The starting design was a 116-residue nanobody (VHH) modelled against a bacterial HPr domain-containing protein, where it lay across a mostly helical surface and an adjoining strand.

Target sequence: MVEKEIWVENRLGLHARPAAQVAQLAQKFDGDIILEKDGARVNARDLLALLALDCPQGTRLVLRAIGPQAQEAAAAIFSLFARKFGEK

Starting design: EVQLVESGGGLVQAGGSLRLSCAASGSISGIDVMGWYRQAPGKQRVVVASIVSSGETFYSNSVKGRFTISRDNAKNTVYLQMNSLKPEDTAVYYCWLLDQGLDSYWGQGTQVTVSS

All structures and binding outcomes described here were computed, not measured. Residues are numbered sequentially along each chain, not by an antibody scheme.

In CDR2, Phe58 lay among target Val2, Lys4, Gln71, Ala74, Ala75 and Phe78, with binder Val52 and Val33 also covering Ala75. Binder Ser50 and Tyr37 hydrogen-bonded to target Gln71 and Glu72, respectively. Salt bridges joined binder Glu56 to target Lys4 and binder Asp32 to target Arg83, while Leu102 in CDR3 rested on target Leu25 and Lys28. Each mutant was made from, and compared with, the best design so far, called the incumbent.

Changing glutamate 56 to aspartate gave a decline in predicted affinity from the starting design. The glutamate had lain against target Lys4 and Phe78 while pairing with the lysine's charge. Aspartate keeps the charge on a shorter side chain and may have fitted less well, but the mutant could not be placed reliably.

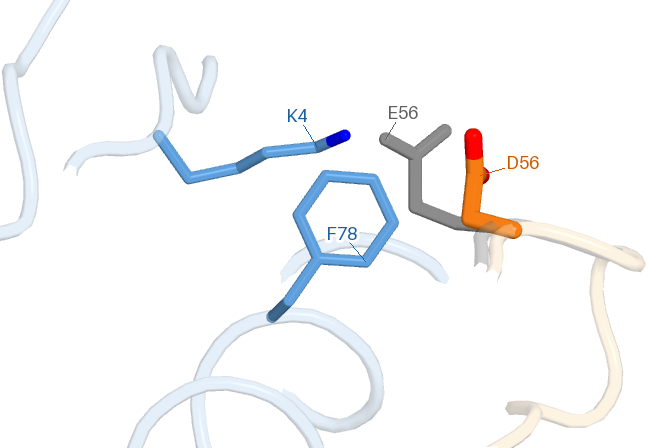
Glutamate 56 to aspartate near target Lys4 and Phe78, with the old side chain gray, the new one orange and target residues blue. The close-ups each come from a single predicted structure, whose polar contacts are dashed; the description keeps to bonds found in a majority of the models.

Aspartate 32 to valine with serine 54 to glycine left the nanobody a weaker predicted binder. Valine could supply neither the CDR1 aspartate's salt bridge to target Arg83 nor its side-chain hydrogen bond to Ser79, whereas binder Ser54 had only grazed target Phe78 and Ala82. No dependable pose emerged, and the two effects could not be separated.

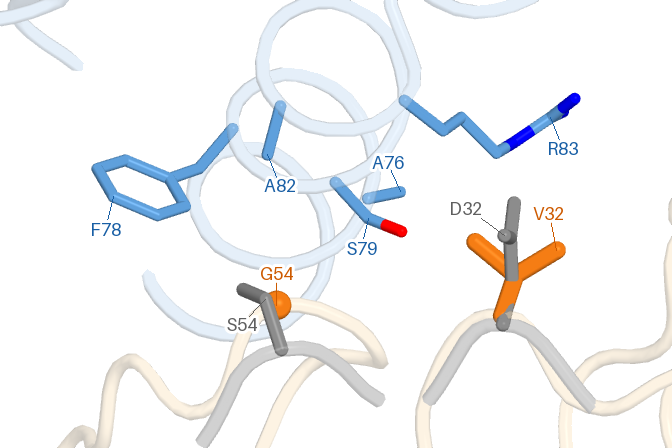
Aspartate 32 to valine and serine 54 to glycine, overlaid on the earlier pose near target Phe78, Ser79, Ala82 and Arg83.

In this binder, serine 54 to isoleucine with serine 104 to lysine boosted predicted binding, and both were carried forward. Ile54 brought a nonpolar side chain against target Phe78 and Ala82. Lys104 reached from CDR3, where serine had made no lasting contact, to lie on target Phe29 and hydrogen-bond to the Lys28 backbone. Binder Asp32 also settled against target Ser79 and Arg83, and binder Leu98 against target Ala76. Either substitution could have supplied the gain.

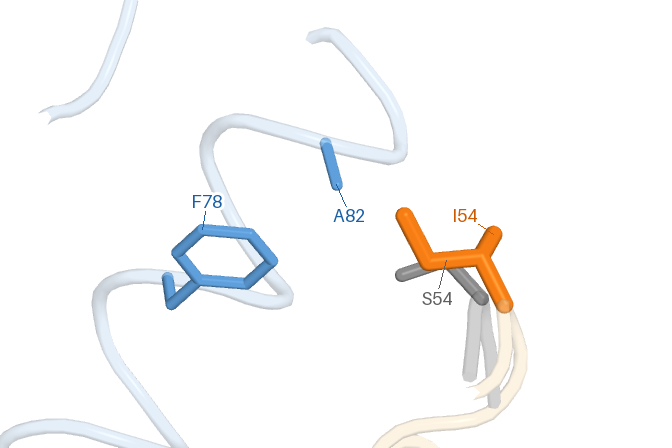
Serine 54 to isoleucine beside target Phe78 and Ala82.

For methionine 34 to threonine with glutamine 100 to glycine, computed affinity fell far below the incumbent's. Gln100 had engaged target Arg83 through packing and a backbone hydrogen bond, while Met34 had no persistent contact. Glycine may have loosened CDR3, or threonine disturbed the support for CDR1, but the pose was too uncertain to tell.

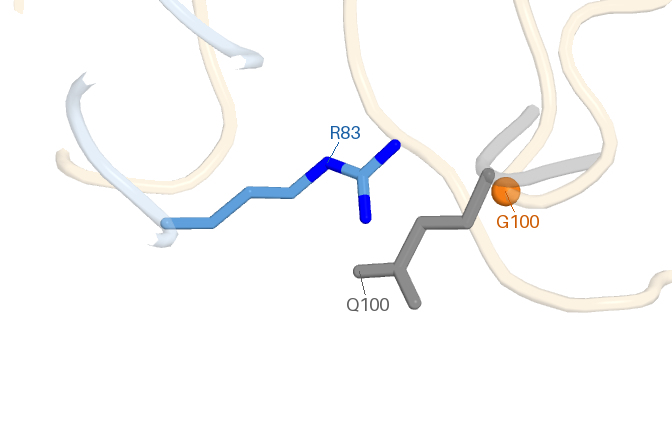
Glutamine 100 to glycine beside target Arg83.

Leucine 98 to serine made the design a stronger predicted binder and was retained. The small polar residue gave up the contact with target Ala76. Binder Leu102 also drew back from target Leu25 and Lys28, and binder Asp32 lost its packing against target Arg83. A backbone hydrogen bond appeared between binder Thr57 and target Lys4, suggesting a small shift in seating, though the contacts did not readily explain the gain.

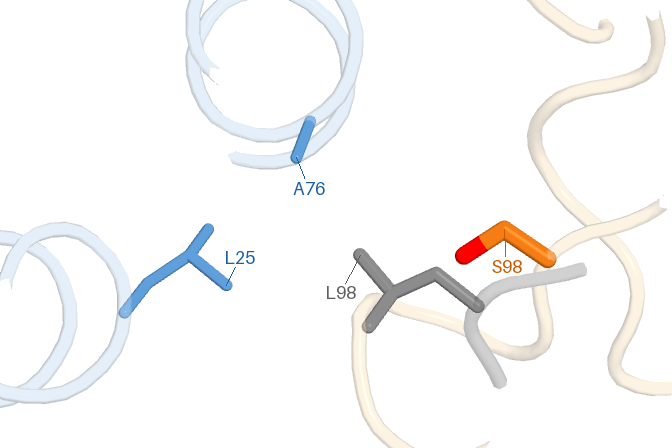
Leucine 98 to serine near target Leu25 and Ala76.

In this background, isoleucine 54 to serine with aspartate 103 to arginine sharply reduced modelled binding. Serine only skimmed target Phe78 and Ala82, which isoleucine had covered, and neither residue at binder position 103 held a contact. Lost nonpolar packing was a plausible cause, although the charge reversal in CDR3 could also have contributed.

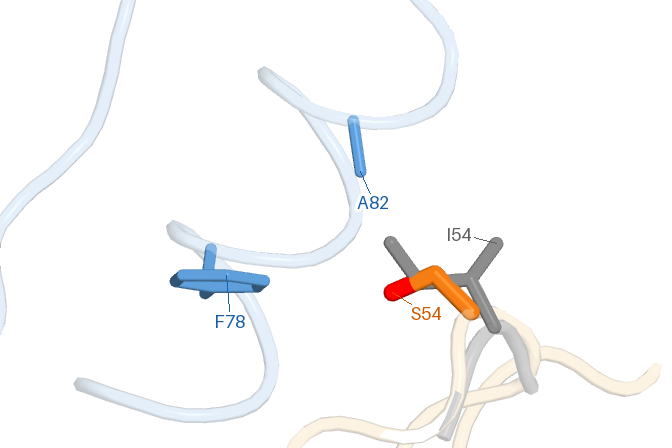
Isoleucine 54 to serine beside target Phe78 and Ala82.

With isoleucine 54 to valine, predicted affinity improved, and this mutant became the incumbent. Valine stayed against target Ala82 but no longer rested on Phe78, and binder Trp96 lost its contact with target Glu72. A compact branched residue may have fitted this spot more comfortably, but no new contact accounted for the improvement.

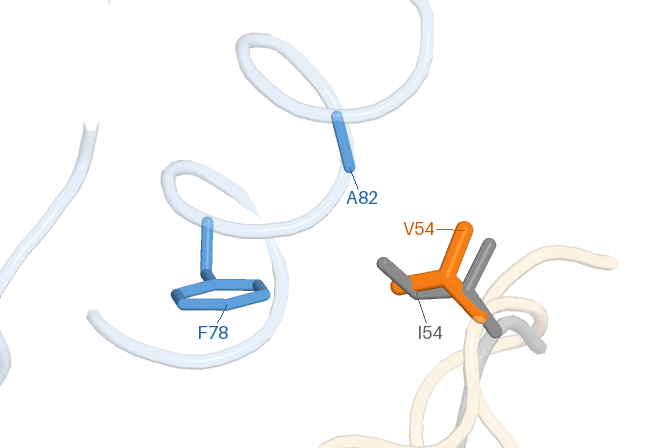
Isoleucine 54 to valine beside target Phe78 and Ala82.

Phenylalanine 58 to histidine with leucine 102 to aspartate left a far weaker predicted binder, with no trustworthy pose. Phe58 had spanned the target surface from Val2 and Lys4 on the strand to Ala75 and Phe78 on the helix, a largely nonpolar patch probably less suited to histidine. Leu102 had only brushed target Lys28, but a charge in its place may have carried its own cost.

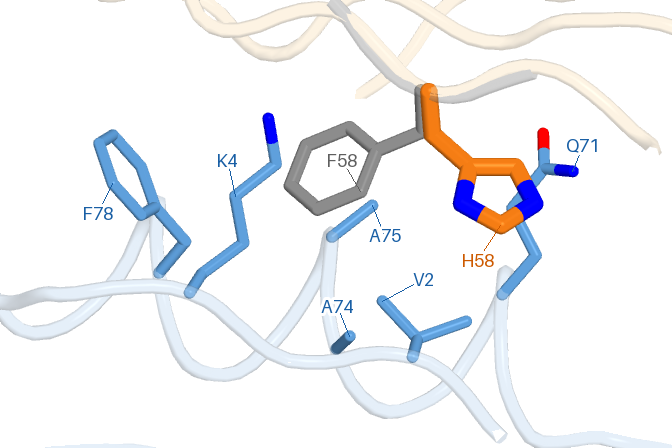
Phenylalanine 58 to histidine, overlaid on the earlier pose among target Val2, Lys4, Gln71, Ala74, Ala75 and Phe78.

In the same incumbent, leucine 102 to methionine greatly reduced predicted binding. The longer, flexible side chain lay against target Leu25 and Lys28, where leucine had made only glancing contact with the lysine, while binder Asp32 lost its packing against target Ser79. These changes did not explain so large a decline.

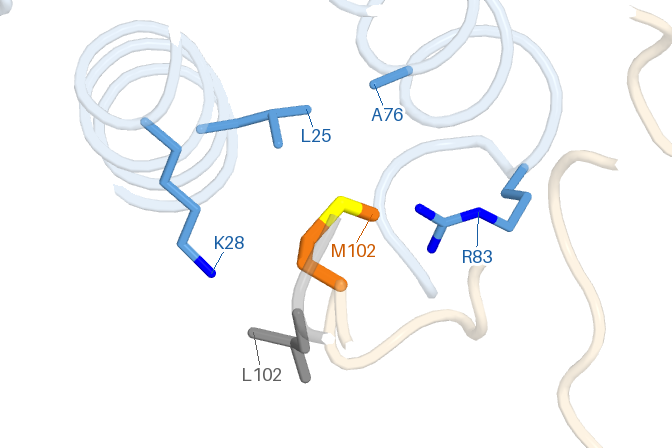
Leucine 102 to methionine with target Leu25, Lys28, Ala76 and Arg83.

Serine 98 to leucine together with leucine 102 to methionine gave a large improvement in computed affinity, and both were kept. Leu98 regained target Ala76, and Met102 extended along target Gln21, Gln24, Leu25 and Lys28. Binder Asp32 added a backbone hydrogen bond to target Ser79, and binder Val33 and Ser50 closed onto target Ala76 and Gln71, respectively, although the bond from binder Thr57 to target Lys4 disappeared. This mutant differed from the preceding one only at position 98, so leucine was strongly preferred there alongside Met102, whereas serine had been preferred alongside Leu102. Leu98 may have held CDR3 where methionine could lie along the helix.

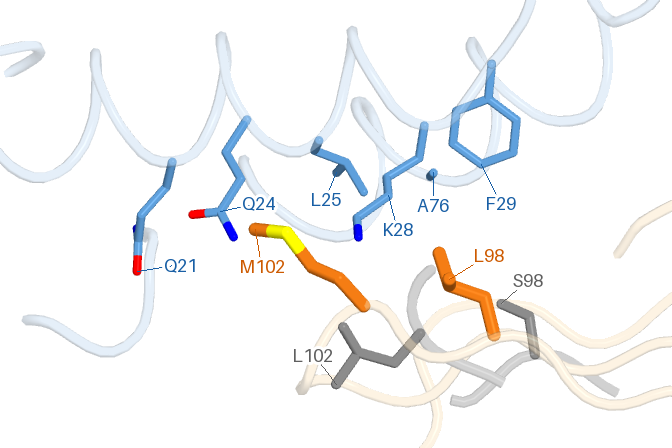
Serine 98 to leucine and leucine 102 to methionine near target Gln21, Gln24, Leu25, Lys28 and Ala76.

Aspartate 32 to threonine left the nanobody a much weaker binder in the prediction. Threonine kept the backbone hydrogen bond to target Ser79 and touched Arg83, but lost the side-chain hydrogen bond and the salt bridge. Binder Gln100 also left target Arg83, and a hydrogen bond from binder Ser60 to target Gln71 was lost. A neutral hydroxyl appeared to be a poor replacement for a carboxylate facing arginine.

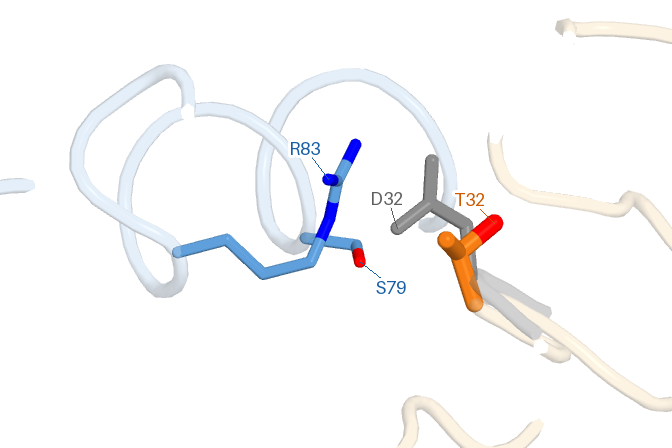
Aspartate 32 to threonine beside target Ser79 and Arg83.

In this binder, serine 50 to glycine with phenylalanine 58 to glycine severely reduced expected binding. The substitutions removed both the hydroxyl that bonded to target Gln71 and the ring that bridged the target's strand and helix. No reliable pose was found, consistent with a hollowed-out CDR2 surface, though each substitution's share was unknown.

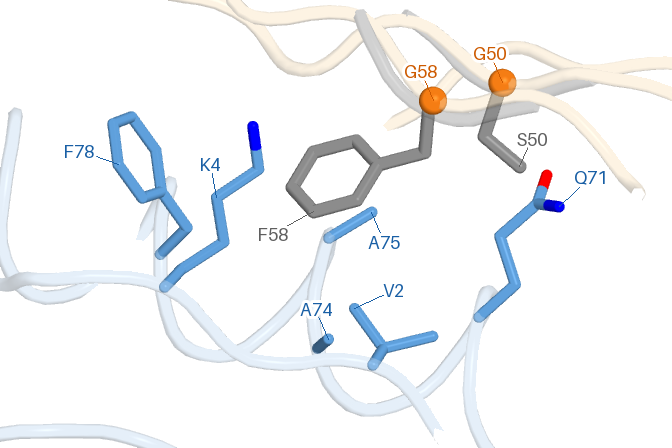
Serine 50 and phenylalanine 58 to glycine, overlaid on the earlier pose near target Val2, Lys4, Gln71, Ala75 and Phe78.

Valine 52 to threonine produced no appreciable departure in predicted affinity, and the incumbent stood. Threonine, similar in shape, remained against target Ala75 and Ser79 but lost Phe78. Binder Ser53 gained a hydrogen bond to target Ser79 and binder Asp32 packed against target Arg83, which may have offset the loss.

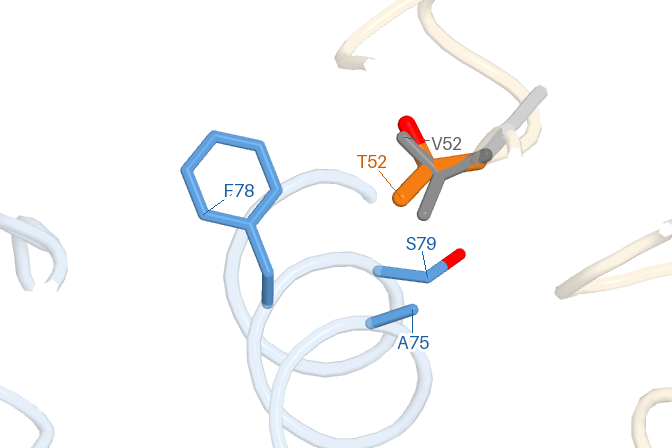
Valine 52 to threonine beside target Ala75, Phe78 and Ser79.

Serine 50 to threonine made the design a weaker predicted binder. Threonine preserved the hydrogen bonding to target Gln71 and added contact with Ala75. However, binder Asp32 lost its backbone hydrogen bond and packing with target Ser79, and binder Leu98 parted from target Ala76. The extra methyl group may have acted as a wedge at a closely fitted site.

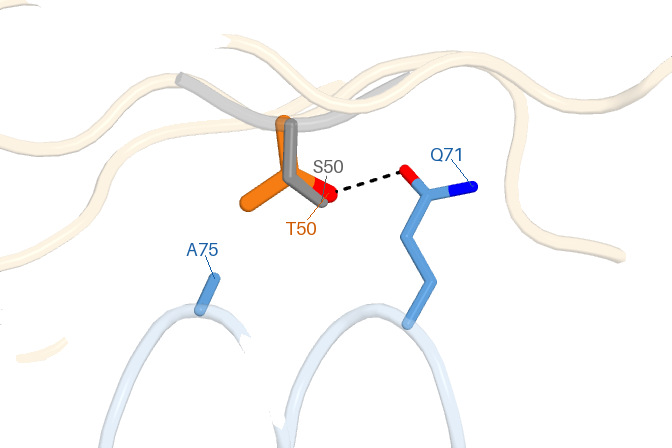
Serine 50 to threonine beside target Gln71 and Ala75.

In the incumbent, serine 50 to asparagine with phenylalanine 58 to isoleucine markedly reduced computed binding. Asparagine still hydrogen-bonded to target Gln71 but no longer packed against it, and binder Ser60 lost its bond to that residue. Isoleucine retained target Val2, Lys4, Gln71 and Ala75 but missed Ala74 and Phe78. The ring's breadth probably mattered, although this mutant did not isolate it.

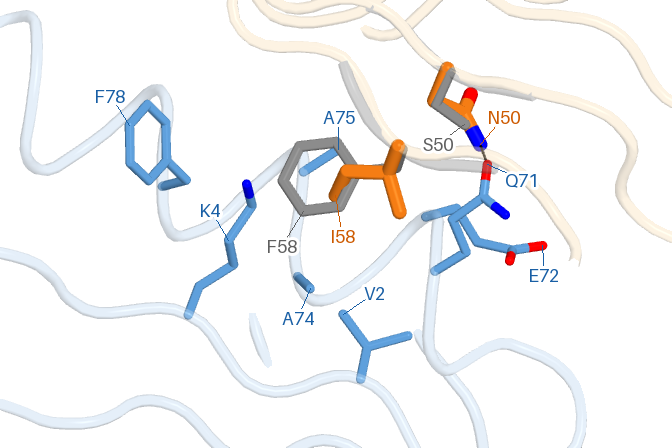
Serine 50 to asparagine and phenylalanine 58 to isoleucine near target Val2, Lys4, Gln71, Ala74, Ala75 and Phe78.

For glutamate 56 to aspartate with glycine 101 to serine, predicted affinity declined steeply. Asp56 kept the salt bridge to target Lys4 and the contact with Phe78 but no longer lay along the lysine. Binder Ser60 lost its bond to target Gln71, while binder Asp32 gained packing against target Arg83. As with the earlier single substitution, charge alone seemed insufficient at position 56. Ser101 made no stable contact but may have restricted the shape of CDR3.

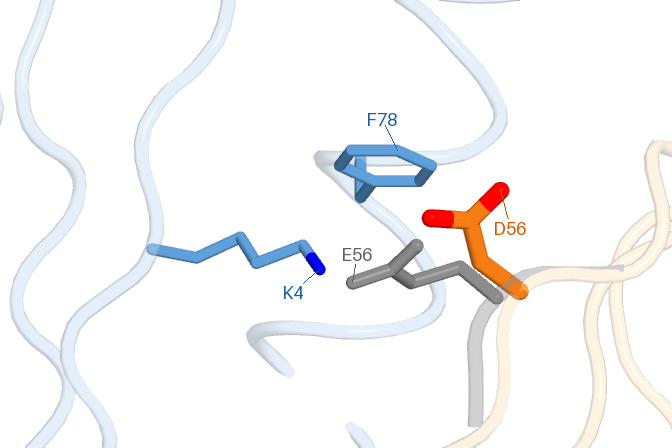
Glutamate 56 to aspartate beside target Lys4 and Phe78.

Valine 52 to serine left a far weaker modelled binder. Serine touched only target Ala75, binder Phe58 slipped off target Phe78, and binder Asp32 and Ser60 lost hydrogen bonds to target Ser79 and Gln71, respectively. New bonds from binder Ser53 to target Ser79 did not compensate. Since threonine had been tolerated, branched bulk appeared more important here than strict hydrophobicity.

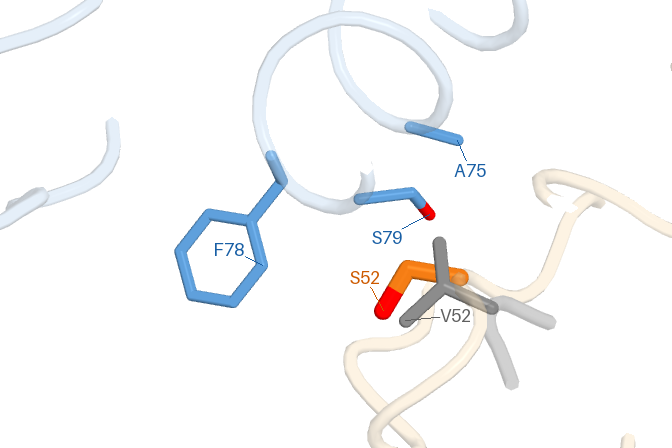
Valine 52 to serine beside target Ala75, Phe78 and Ser79.

In this design, phenylalanine 58 to valine with methionine 102 to tyrosine strongly reduced predicted binding, and the pose was unresolved. Valine was probably too small to span the patch from target Val2 to Phe78, and a rigid tyrosine may not have followed the target helix from Gln21 to Lys28 as methionine had. Either could have been responsible.

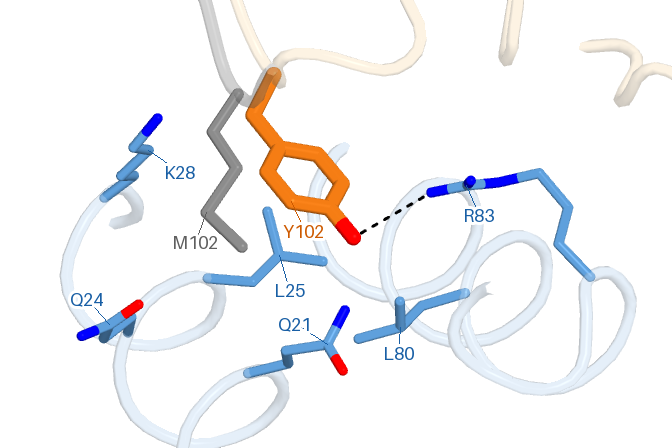
Methionine 102 to tyrosine near target Gln21, Gln24, Leu25 and Lys28.

Methionine 102 to serine brought a decline from the incumbent in computed affinity. Serine still met target Lys28 but fell short of Gln21, Gln24 and Leu25. No other contacts changed, which suggested that methionine's reach along this helix was itself useful.

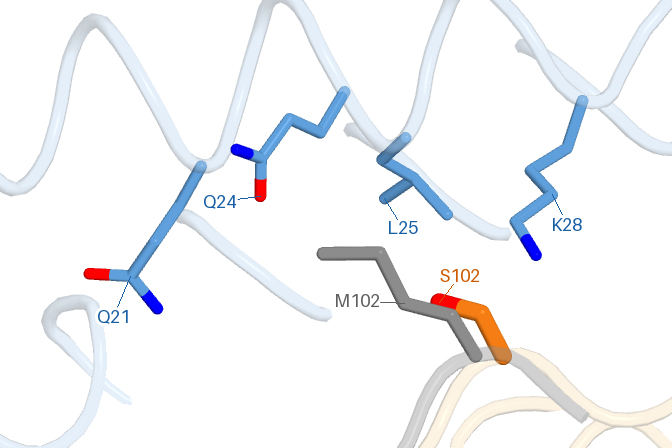
Methionine 102 to serine near target Gln21, Gln24, Leu25 and Lys28.

The best design overall was the mutant that restored Leu98 alongside Met102. It had a confidently modelled interface and was predicted to bind far better than the starting design, from which it differed by serine 54 to valine, leucine 102 to methionine and serine 104 to lysine.

Final design: EVQLVESGGGLVQAGGSLRLSCAASGSISGIDVMGWYRQAPGKQRVVVASIVSVGETFYSNSVKGRFTISRDNAKNTVYLQMNSLKPEDTAVYYCWLLDQGMDKYWGQGTQVTVSS

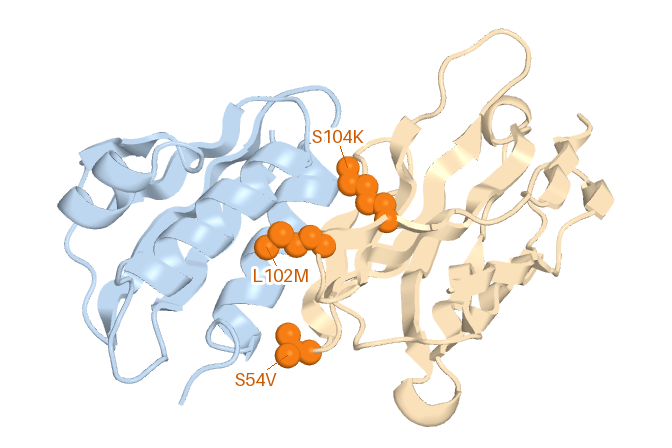
The final complex, with the target pale blue, the binder pale orange and side chains that differ from the start as orange spheres.

Taken together, the predictions favored a binder whose CDR2 fitted closely over target Gln71, Ala75 and Phe78. This meant a broad aromatic ring at position 58, a branched valine or threonine at 52 and a small serine at 50, with valine at 54 against target Ala82. Every mutant lacking Phe58 fared much worse, although each carried a second substitution. Acidic residues were favored on either side, with binder Asp32 facing target Ser79 and Arg83 and the longer Glu56 facing target Lys4. In CDR3, the preferred arrangement paired Leu98 on target Ala76 with Met102 along target Gln21 to Lys28. Binder Lys104 reached target Lys28 and Phe29 but was never tested alone. The predictions argued against neutralizing position 32, shortening 56, enlarging 50, placing serine at 52 or 102, and introducing Met102 with serine at 98.